# Side-chain requirements for a minibinder against a CcdB family protein

The site on this CcdB family protein from Yersiniaceae mixes nonpolar side chains with charged and polar groups. A binder has to bury the former while compensating the latter for any water it displaces. Mutations in an 81-residue minibinder were tried in succession, each mutant being built on the running best and compared with it. All structures and outcomes were in silico predictions from a model's assessment of the interface, not measurements.

Target sequence: MLTTRLVIPLFPIRKIRAQPPERLCPVIDVCGDRFVVMTHEMASIRRSLLGDVAGNASSDRGRIKNAIDFLINSF

Starting binder: SDLEVRSPNDWIVLKEGEGSQEKILEIIVKKLPKEELIKLLEFIISQAKIAAAELAESEEEKELWEKKVKIREEVLKKAKQ

A model of the two together, with the target as the first chain:
Amino acid sequence: MLTTRLVIPLFPIRKIRAQPPERLCPVIDVCGDRFVVMTHEMASIRRSLLGDVAGNASSDRGRIKNAIDFLINSF
Amino acid sequence: SDLEVRSPNDWIVLKEGEGSQEKILEIIVKKLPKEELIKLLEFIISQAKIAAAELAESEEEKELWEKKVKIREEVLKKAKQ
Repeated sequence: MLTTRLVIPLFPIRKIRAQPPERLCPVIDVCGDRFVVMTHEMASIRRSLLGDVAGNASSDRGRIKNAIDFLINSF
Repeated sequence: SDLEVRSPNDWIVLKEGEGSQEKILEIIVKKLPKEELIKLLEFIISQAKIAAAELAESEEEKELWEKKVKIREEVLKKAKQ
């Protein structure tokens, strides 16, 4: 069993004052709330820090994949 | 499989395994196209100001975020030249 998981933080859009970079940081809906995908903050965390499932982002898989590819390919 | 969002910090969970962030900001500054770097810097400066003003739980934490704002503003200024 691996001890870490690769994650991307979500940040509530209501707390944003500047426009996120649209390609790198898409806006998605999770459980009726809107969040900015903070792709530039991708990191590994210990699995023990992951709590319960709070929602699902699968309907935005394409936009999330595109943001990850944009970050990776820019390197 | 599902892209789960996990509490308490609302993380999208991508996969099992390890990755590293220690070089991500350094690489972003060096490699990201200038237009996209400017957009990102403006965004993370705004986020740091919110963290300092609204999210910090101590004066030390607030000062950390304010220092990040100043550094990021200098990087933004150079990126626009």

## 1. Positions 14 and 19

The first mutant changed leucine 14 to valine in the binder's second strand and glycine 19 to valine in the following loop. The starting design had no reliable pose from which to read contacts.

The mutant outperformed it in silico and became the running best. Val14 paired its backbone with target Leu6 and packed against Leu6, Ile8 and Ile68. Val19 touched target Leu6, Met42 and Ala43, with a backbone hydrogen bond to Ser44. Valine's preference for strands and the added nonpolar surface in the loop may both have helped.

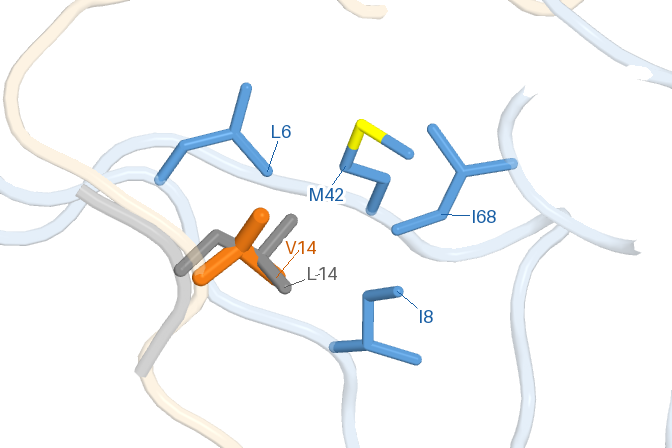
Leucine 14 to valine, with the old side chain gray, the new one orange, and target Leu6, Ile8, Met42 and Ile68 blue. Here and below, any dashes link polar atoms that lie close in one sampled model; some don't hold up in repeat predictions, and the text doesn't count them.

## 2. Positions 7 and 12

Serine 7 to glutamate, in the first strand, accompanied isoleucine 12 to tyrosine, in the second. Their backbones had paired with target Asp52 and Ile8, respectively, and Ile12 had touched target Leu10, Val37 and Ala57.

The result was a predicted loss, with no dependable pose. Charge repulsion near Asp52 or crowding by the tyrosine could have been responsible.

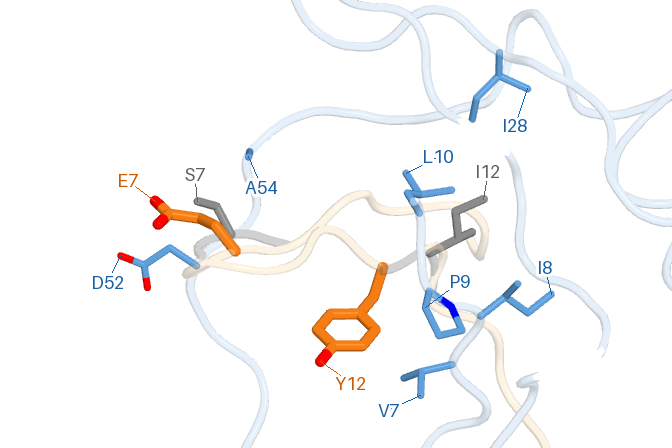
Isoleucine 12 to tyrosine and serine 7 to glutamate, with target Ile8, Leu10 and Asp52.

## 3. Position 7

Serine 7 to isoleucine altered only the residue paired with target Asp52. This mutant scored below the running best. Ile7 kept the backbone bond and added packing against target Ala54, so the contacts did not explain the loss.

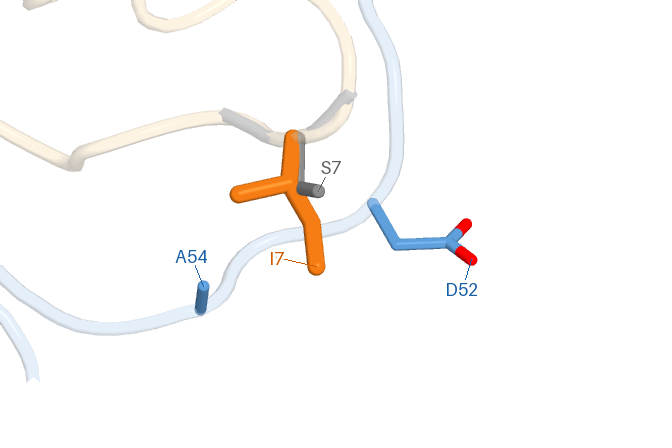
Serine 7 to isoleucine, beside target Asp52 and Ala54.

## 4. Position 19

Valine 19 to lysine replaced the loop side chain lying against target Leu6, Met42 and Ala43. The mutant was predicted to bind more weakly and could not be placed reliably. This largely nonpolar patch probably accommodated a long, charged side chain poorly.

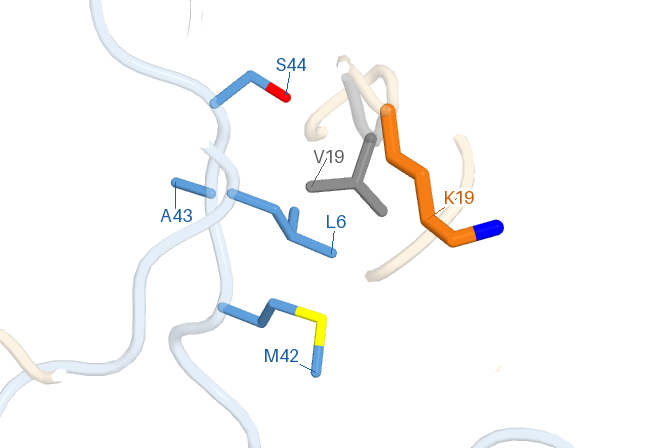
Valine 19 to lysine, near target Leu6, Met42, Ala43 and Ser44.

## 5. Positions 2 and 6

Aspartate 2 to glutamine was combined with arginine 6 to methionine. Asp2 had formed a salt bridge with target Arg61, while Arg6, in the first strand, had touched target Leu50 and Val53 and hydrogen-bonded to the Gly51 backbone.

Predicted binding was essentially unchanged, and the running best was retained. Gln2 only grazed the target, and Met6 lay against target Leu50, Asp52 and Val53. Neither lost polar contact appeared essential, although new contacts elsewhere may have compensated.

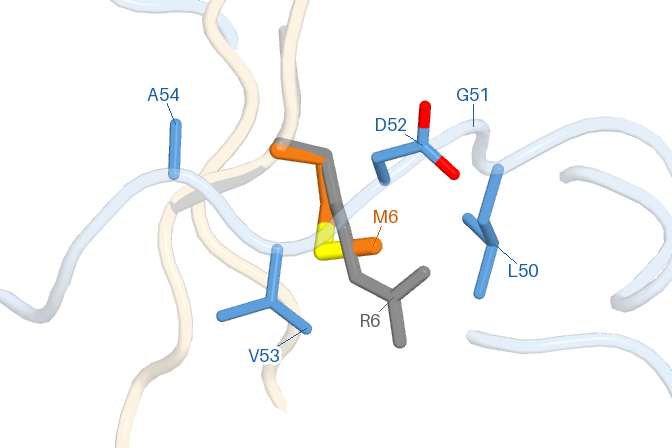
Arginine 6 to methionine, along target Leu50 through Ala54.

## 6. Positions 12, 15 and 43

This mutant carried isoleucine 12 to arginine, lysine 15 to methionine and phenylalanine 43 to leucine. Ile12 and Lys15 had paired with target Ile8 and Leu6. Phe43, in the second helix, had covered a patch including target Ile16, Pro20, Pro21 and Met38.

It underperformed in silico. Arg12 lost its pairing and touched only target Val7, Met15 kept its pairing and added packing, and Leu43 no longer reached the prolines. Charge at position 12 and the smaller side chain at 43 were both plausible causes.

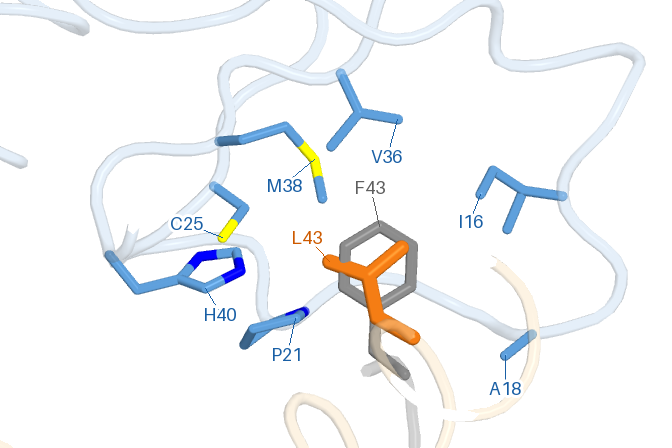
Phenylalanine 43 to leucine, with target Ile16, Pro21, Cys25 and Met38.

## 7. Positions 39 and 40

Lysine 39 to glutamine and leucine 40 to tyrosine altered the second helix. Lys39 had scarcely reached the target, whereas Leu40 had rested on target Pro21, Leu24 and His40.

The mutant scored about level with the running best and was not kept. Gln39 made no lasting contact, and Tyr40 preserved the packing while adding a hydrogen bond to His40. Such a bond may merely have replaced one to water.

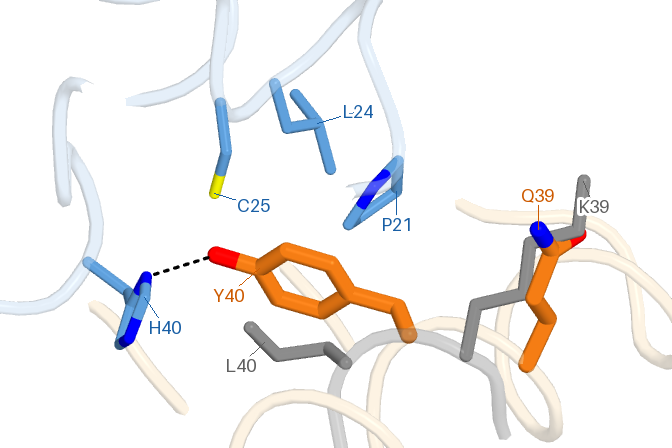
Leucine 40 to tyrosine and lysine 39 to glutamine, near target Pro21, Leu24 and His40.

## 8. Positions 11, 28 and 55

The mutations were tryptophan 11 to tyrosine in the second strand, isoleucine 28 to leucine in the first helix and leucine 55 to methionine in the second helix. Trp11 had touched target Val7, Ile45 and Leu50, Ile28 had met target His40 and Leu71, and Leu55 had brushed target Lys15.

A predicted gain made this the running best. Tyr11 gave up Ile45 but hydrogen-bonded to the target Gly51 backbone. Leu28 contacted target Phe70 and Leu71, and Met55 reached target Phe11 and Lys15. Better helix packing may have contributed, but no mutation could be credited separately.

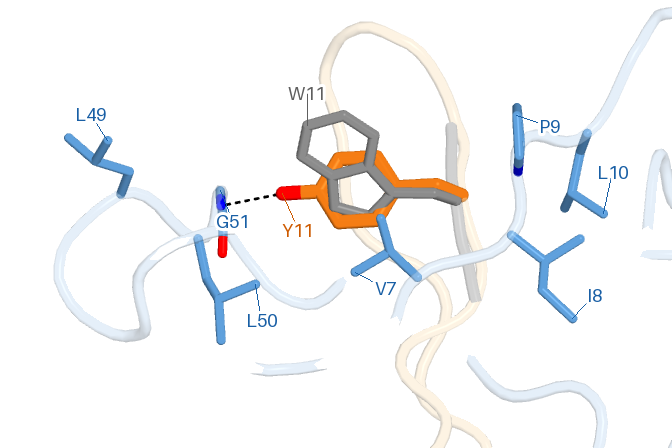
Tryptophan 11 to tyrosine, with target Val7, Leu50 and Gly51.

## 9. Position 16

Glutamate 16 to serine shortened a second-strand residue that had touched target Leu2 and formed a salt bridge with Arg5. The mutant was expected to be a much weaker binder.

Ser16 retained only Leu2, and neighboring binder Gly17 lost its backbone bonding to target Thr4. The salt bridge probably helped anchor this end of the strand.

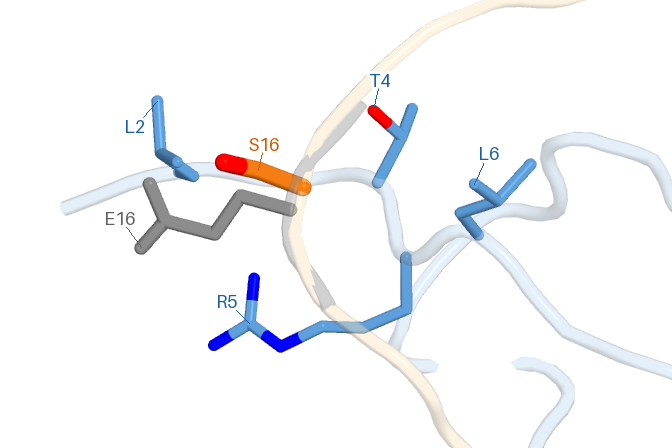
Glutamate 16 to serine, beside target Leu2, Thr4 and Arg5.

## 10. Positions 3, 11 and 21

Leucine 3 to glutamate came with tyrosine 11 to asparagine and glutamine 21 to histidine. Leu3 had packed against target Ala57 and Arg61, and Tyr11 against Val7 and Leu50. Gln21, in the first helix, had hydrogen-bonded to the target backbone at His40 and Met42.

The combination scored below the running best. Glu3 formed a salt bridge with Arg61 as binder Asp2 lost its own, His21 bonded to target Glu41 and Met42, and Asn11 kept only Val7. Reduced nonpolar coverage at position 11 was one possible cause.

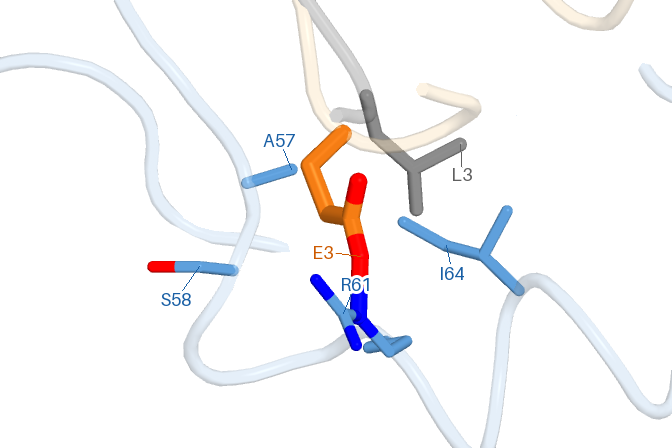
Leucine 3 to glutamate, with target Ala57, Ser58 and Arg61.

## 11. Positions 4 and 72

Glutamate 4 to lysine and arginine 72 to glutamate reversed two charges. Glu4 had made only glancing contact around target Val53, while Arg72, in the third helix, had formed a salt bridge with target Glu41.

The predicted loss was large. Lys4 packed against Val53, and Glu72 had no persistent partner. Repulsion from Glu41 was plausible, but an effect of Lys4 could not be excluded.

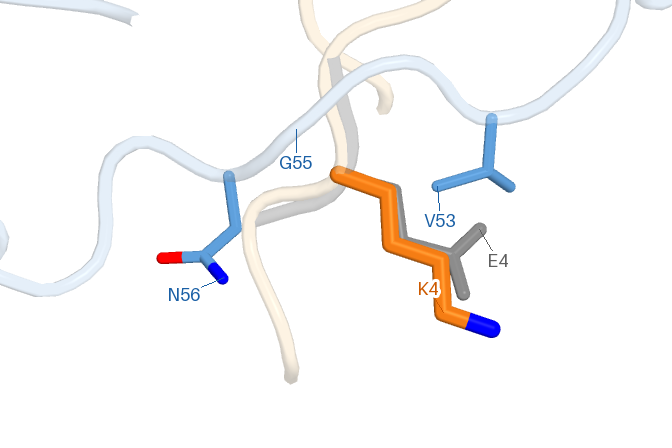
Glutamate 4 to lysine, near target Val53, Gly55 and Asn56.

## 12. Position 72

Arginine 72 to tyrosine put a neutral ring in place of the same partner of target Glu41. The prediction hardly moved, and the running best stood.

Tyr72 made no stable contact, so the salt bridge appeared dispensable. The preceding loss therefore more likely arose from the negative charge at 72, from Lys4, or from both.

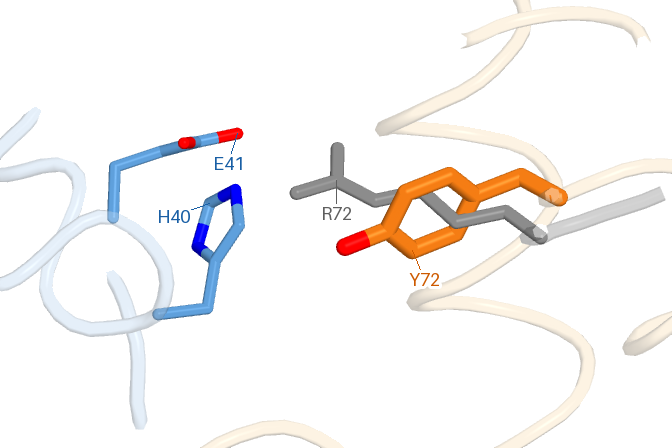
Arginine 72 to tyrosine, with target His40 and Glu41.

## 13. Position 12

Isoleucine 12 to leucine moved the branch point of a side chain touching target Leu10 and Val37. The mutant was predicted to bind more tightly and became the running best.

Leu12 preserved the backbone pairing with target Ile8 and packed against Ile8, Leu10 and Ile64. Because the two isomers are similarly hydrophobic, shape was the likely reason.

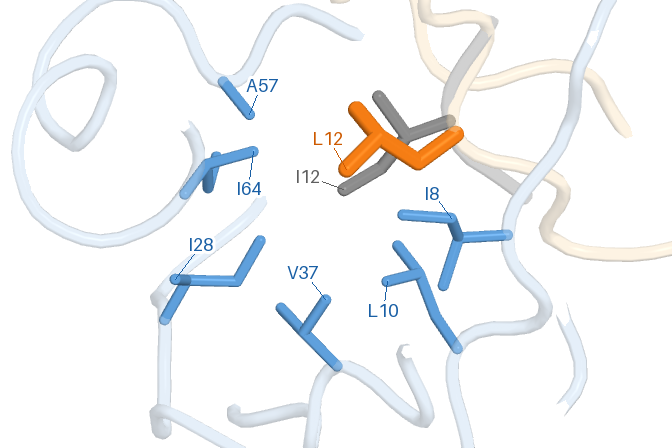
Isoleucine 12 to leucine, among target Ile8, Leu10, Val37 and Ile64.

## 14. Positions 16, 24 and 54

This mutant combined glutamate 16 to valine, isoleucine 24 to glutamate and glutamate 54 to leucine. Glu16 had formed a salt bridge with target Arg5, as had Glu54 with target Lys15 and Arg17. Ile24, in the first helix, had touched target His40 and Leu71.

It underperformed severely in silico, and no reliable pose emerged. Removing salt bridges and placing a charge beside Leu71 could each have contributed.

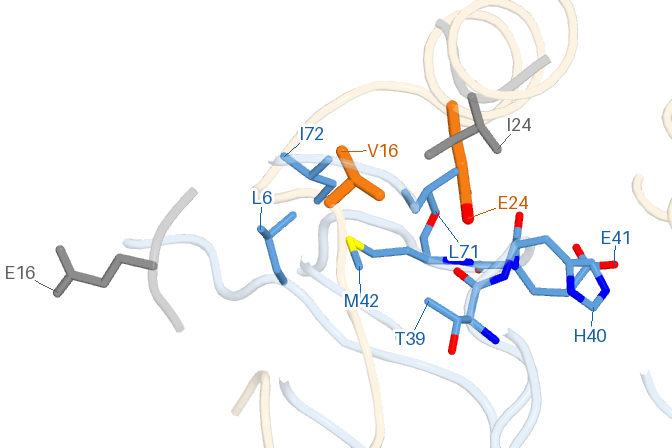
Glutamate 16 to valine and isoleucine 24 to glutamate, laid onto the earlier pose, with target Leu6, His40 and Leu71.

## 15. Position 19

Valine 19 to serine introduced a small polar group where the loop met target Leu6, Met42 and Ala43. The mutant scored far below the running best, and its placement was uncertain. With lysine also unfavorable, the position seemed to need nonpolar packing, which small size alone could not supply.

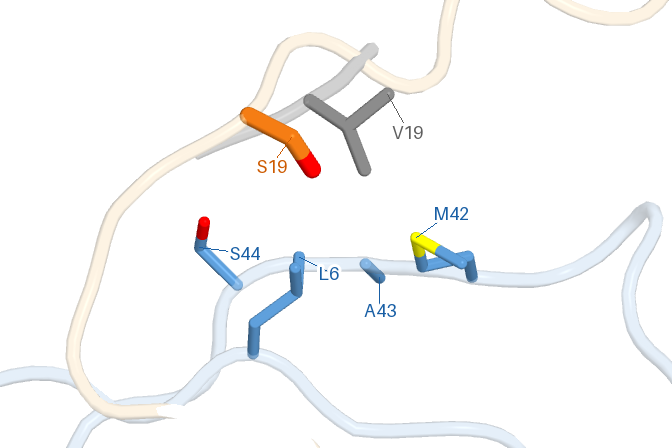
Valine 19 to serine, near target Leu6, Met42, Ala43 and Ser44.

## 16. Position 11

Tyrosine 11 to tryptophan restored the starting residue. By this stage, Tyr11 lay against target Val7, Pro9 and Ile45.

The mutant was expected to be a stronger binder and was carried forward. Trp11 kept those contacts and also reached target Leu50, probably burying more nonpolar surface. This suggested that mutant 8 owed its gain to Leu28, Met55 or both, although the surroundings had since changed.

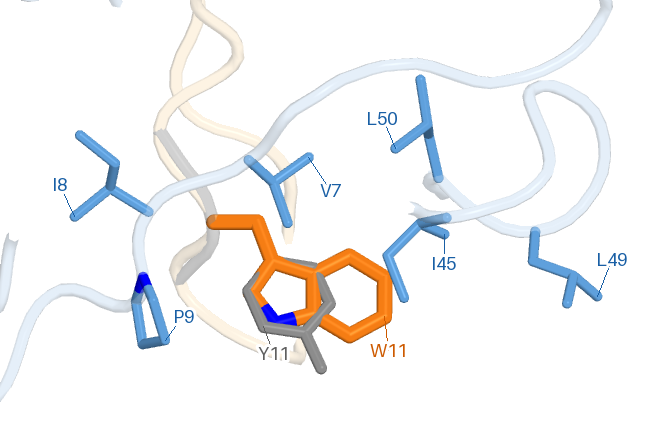
Tyrosine 11 to tryptophan, with target Val7, Pro9, Ile45 and Leu50.

## 17. Position 7

Serine 7 to proline changed the strand residue whose backbone paired with target Asp52. A predicted loss followed. Pro7 bonded to and packed against target Gly51 instead. Proline lacks an amide hydrogen, which could explain the shift, but isoleucine had underperformed with the pairing intact, so that bond was probably not the only factor.

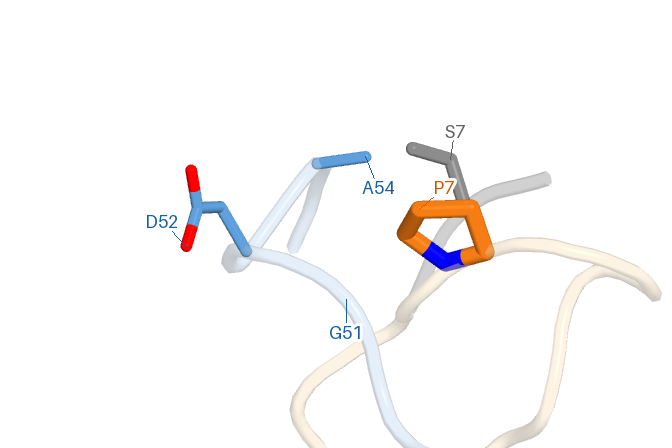
Serine 7 to proline, beside target Gly51, Asp52 and Ala54.

## 18. Positions 6, 18 and 43

Arginine 6 to lysine was joined by glutamate 18 to tyrosine and phenylalanine 43 to tyrosine. Arg6 had hydrogen-bonded to target Gly51, loop residue Glu18 had touched target Ser44, and Phe43 had covered target Ala18, Pro20, Pro21 and Met38.

The mutant was predicted to bind far more weakly. Lys6 lost the hydrogen bond, Tyr18 still touched Ser44, and Tyr43 lost Met38. Binder Gln47 also lost its bonds to the target backbone at Lys15 and Arg17. The hydroxyl at 43 may have disturbed the second helix, but its effect was not isolated.

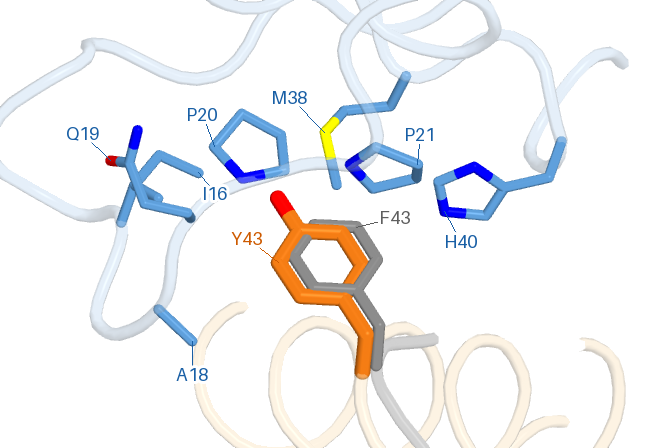
Phenylalanine 43 to tyrosine, with target Ala18, Pro20, Pro21 and Met38.

## The resulting design and the target's preferences

Mutant 16 was the overall best, scoring far above the start with a confidently predicted interface. It differed from the start by Leu12, Val14, Val19, Leu28 and Met55.

Final binder: SDLEVRSPNDWLVVKEGEVSQEKILEILVKKLPKEELIKLLEFIISQAKIAAAEMAESEEEKELWEKKVKIREEVLKKAKQ

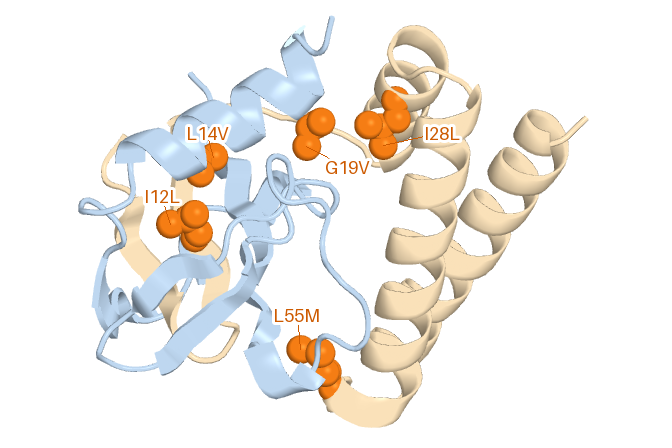
The final complex, with the target pale blue, the binder pale orange and side chains that differ from the start as orange spheres.

The predictions favored binder strands paired with the target backbone along Leu6 to Leu10 and Asp52 to Ala57. The clearest side-chain preferences were tryptophan at 11 and leucine at 12 on nonpolar surfaces, glutamate at 16 opposite target Arg5, a compact hydrophobic residue at 19, and serine at 7. Support for binder Val14, Ile24, Leu28, Phe43 and Met55 as packing residues, and for Glu54 opposite target Lys15 and Arg17, rested only on contacts and combined mutations.

The predictions disfavored polar or charged residues at 19, loss of the acid at 16, and isoleucine or proline at 7. Less certainly, they argued against tyrosine or arginine at 12, replacing Phe43, and reversing the charges at 4 and 72 together. Positions 2, 6, 39, 40 and 72 tolerated the uncharged replacements tried, without predicted benefit.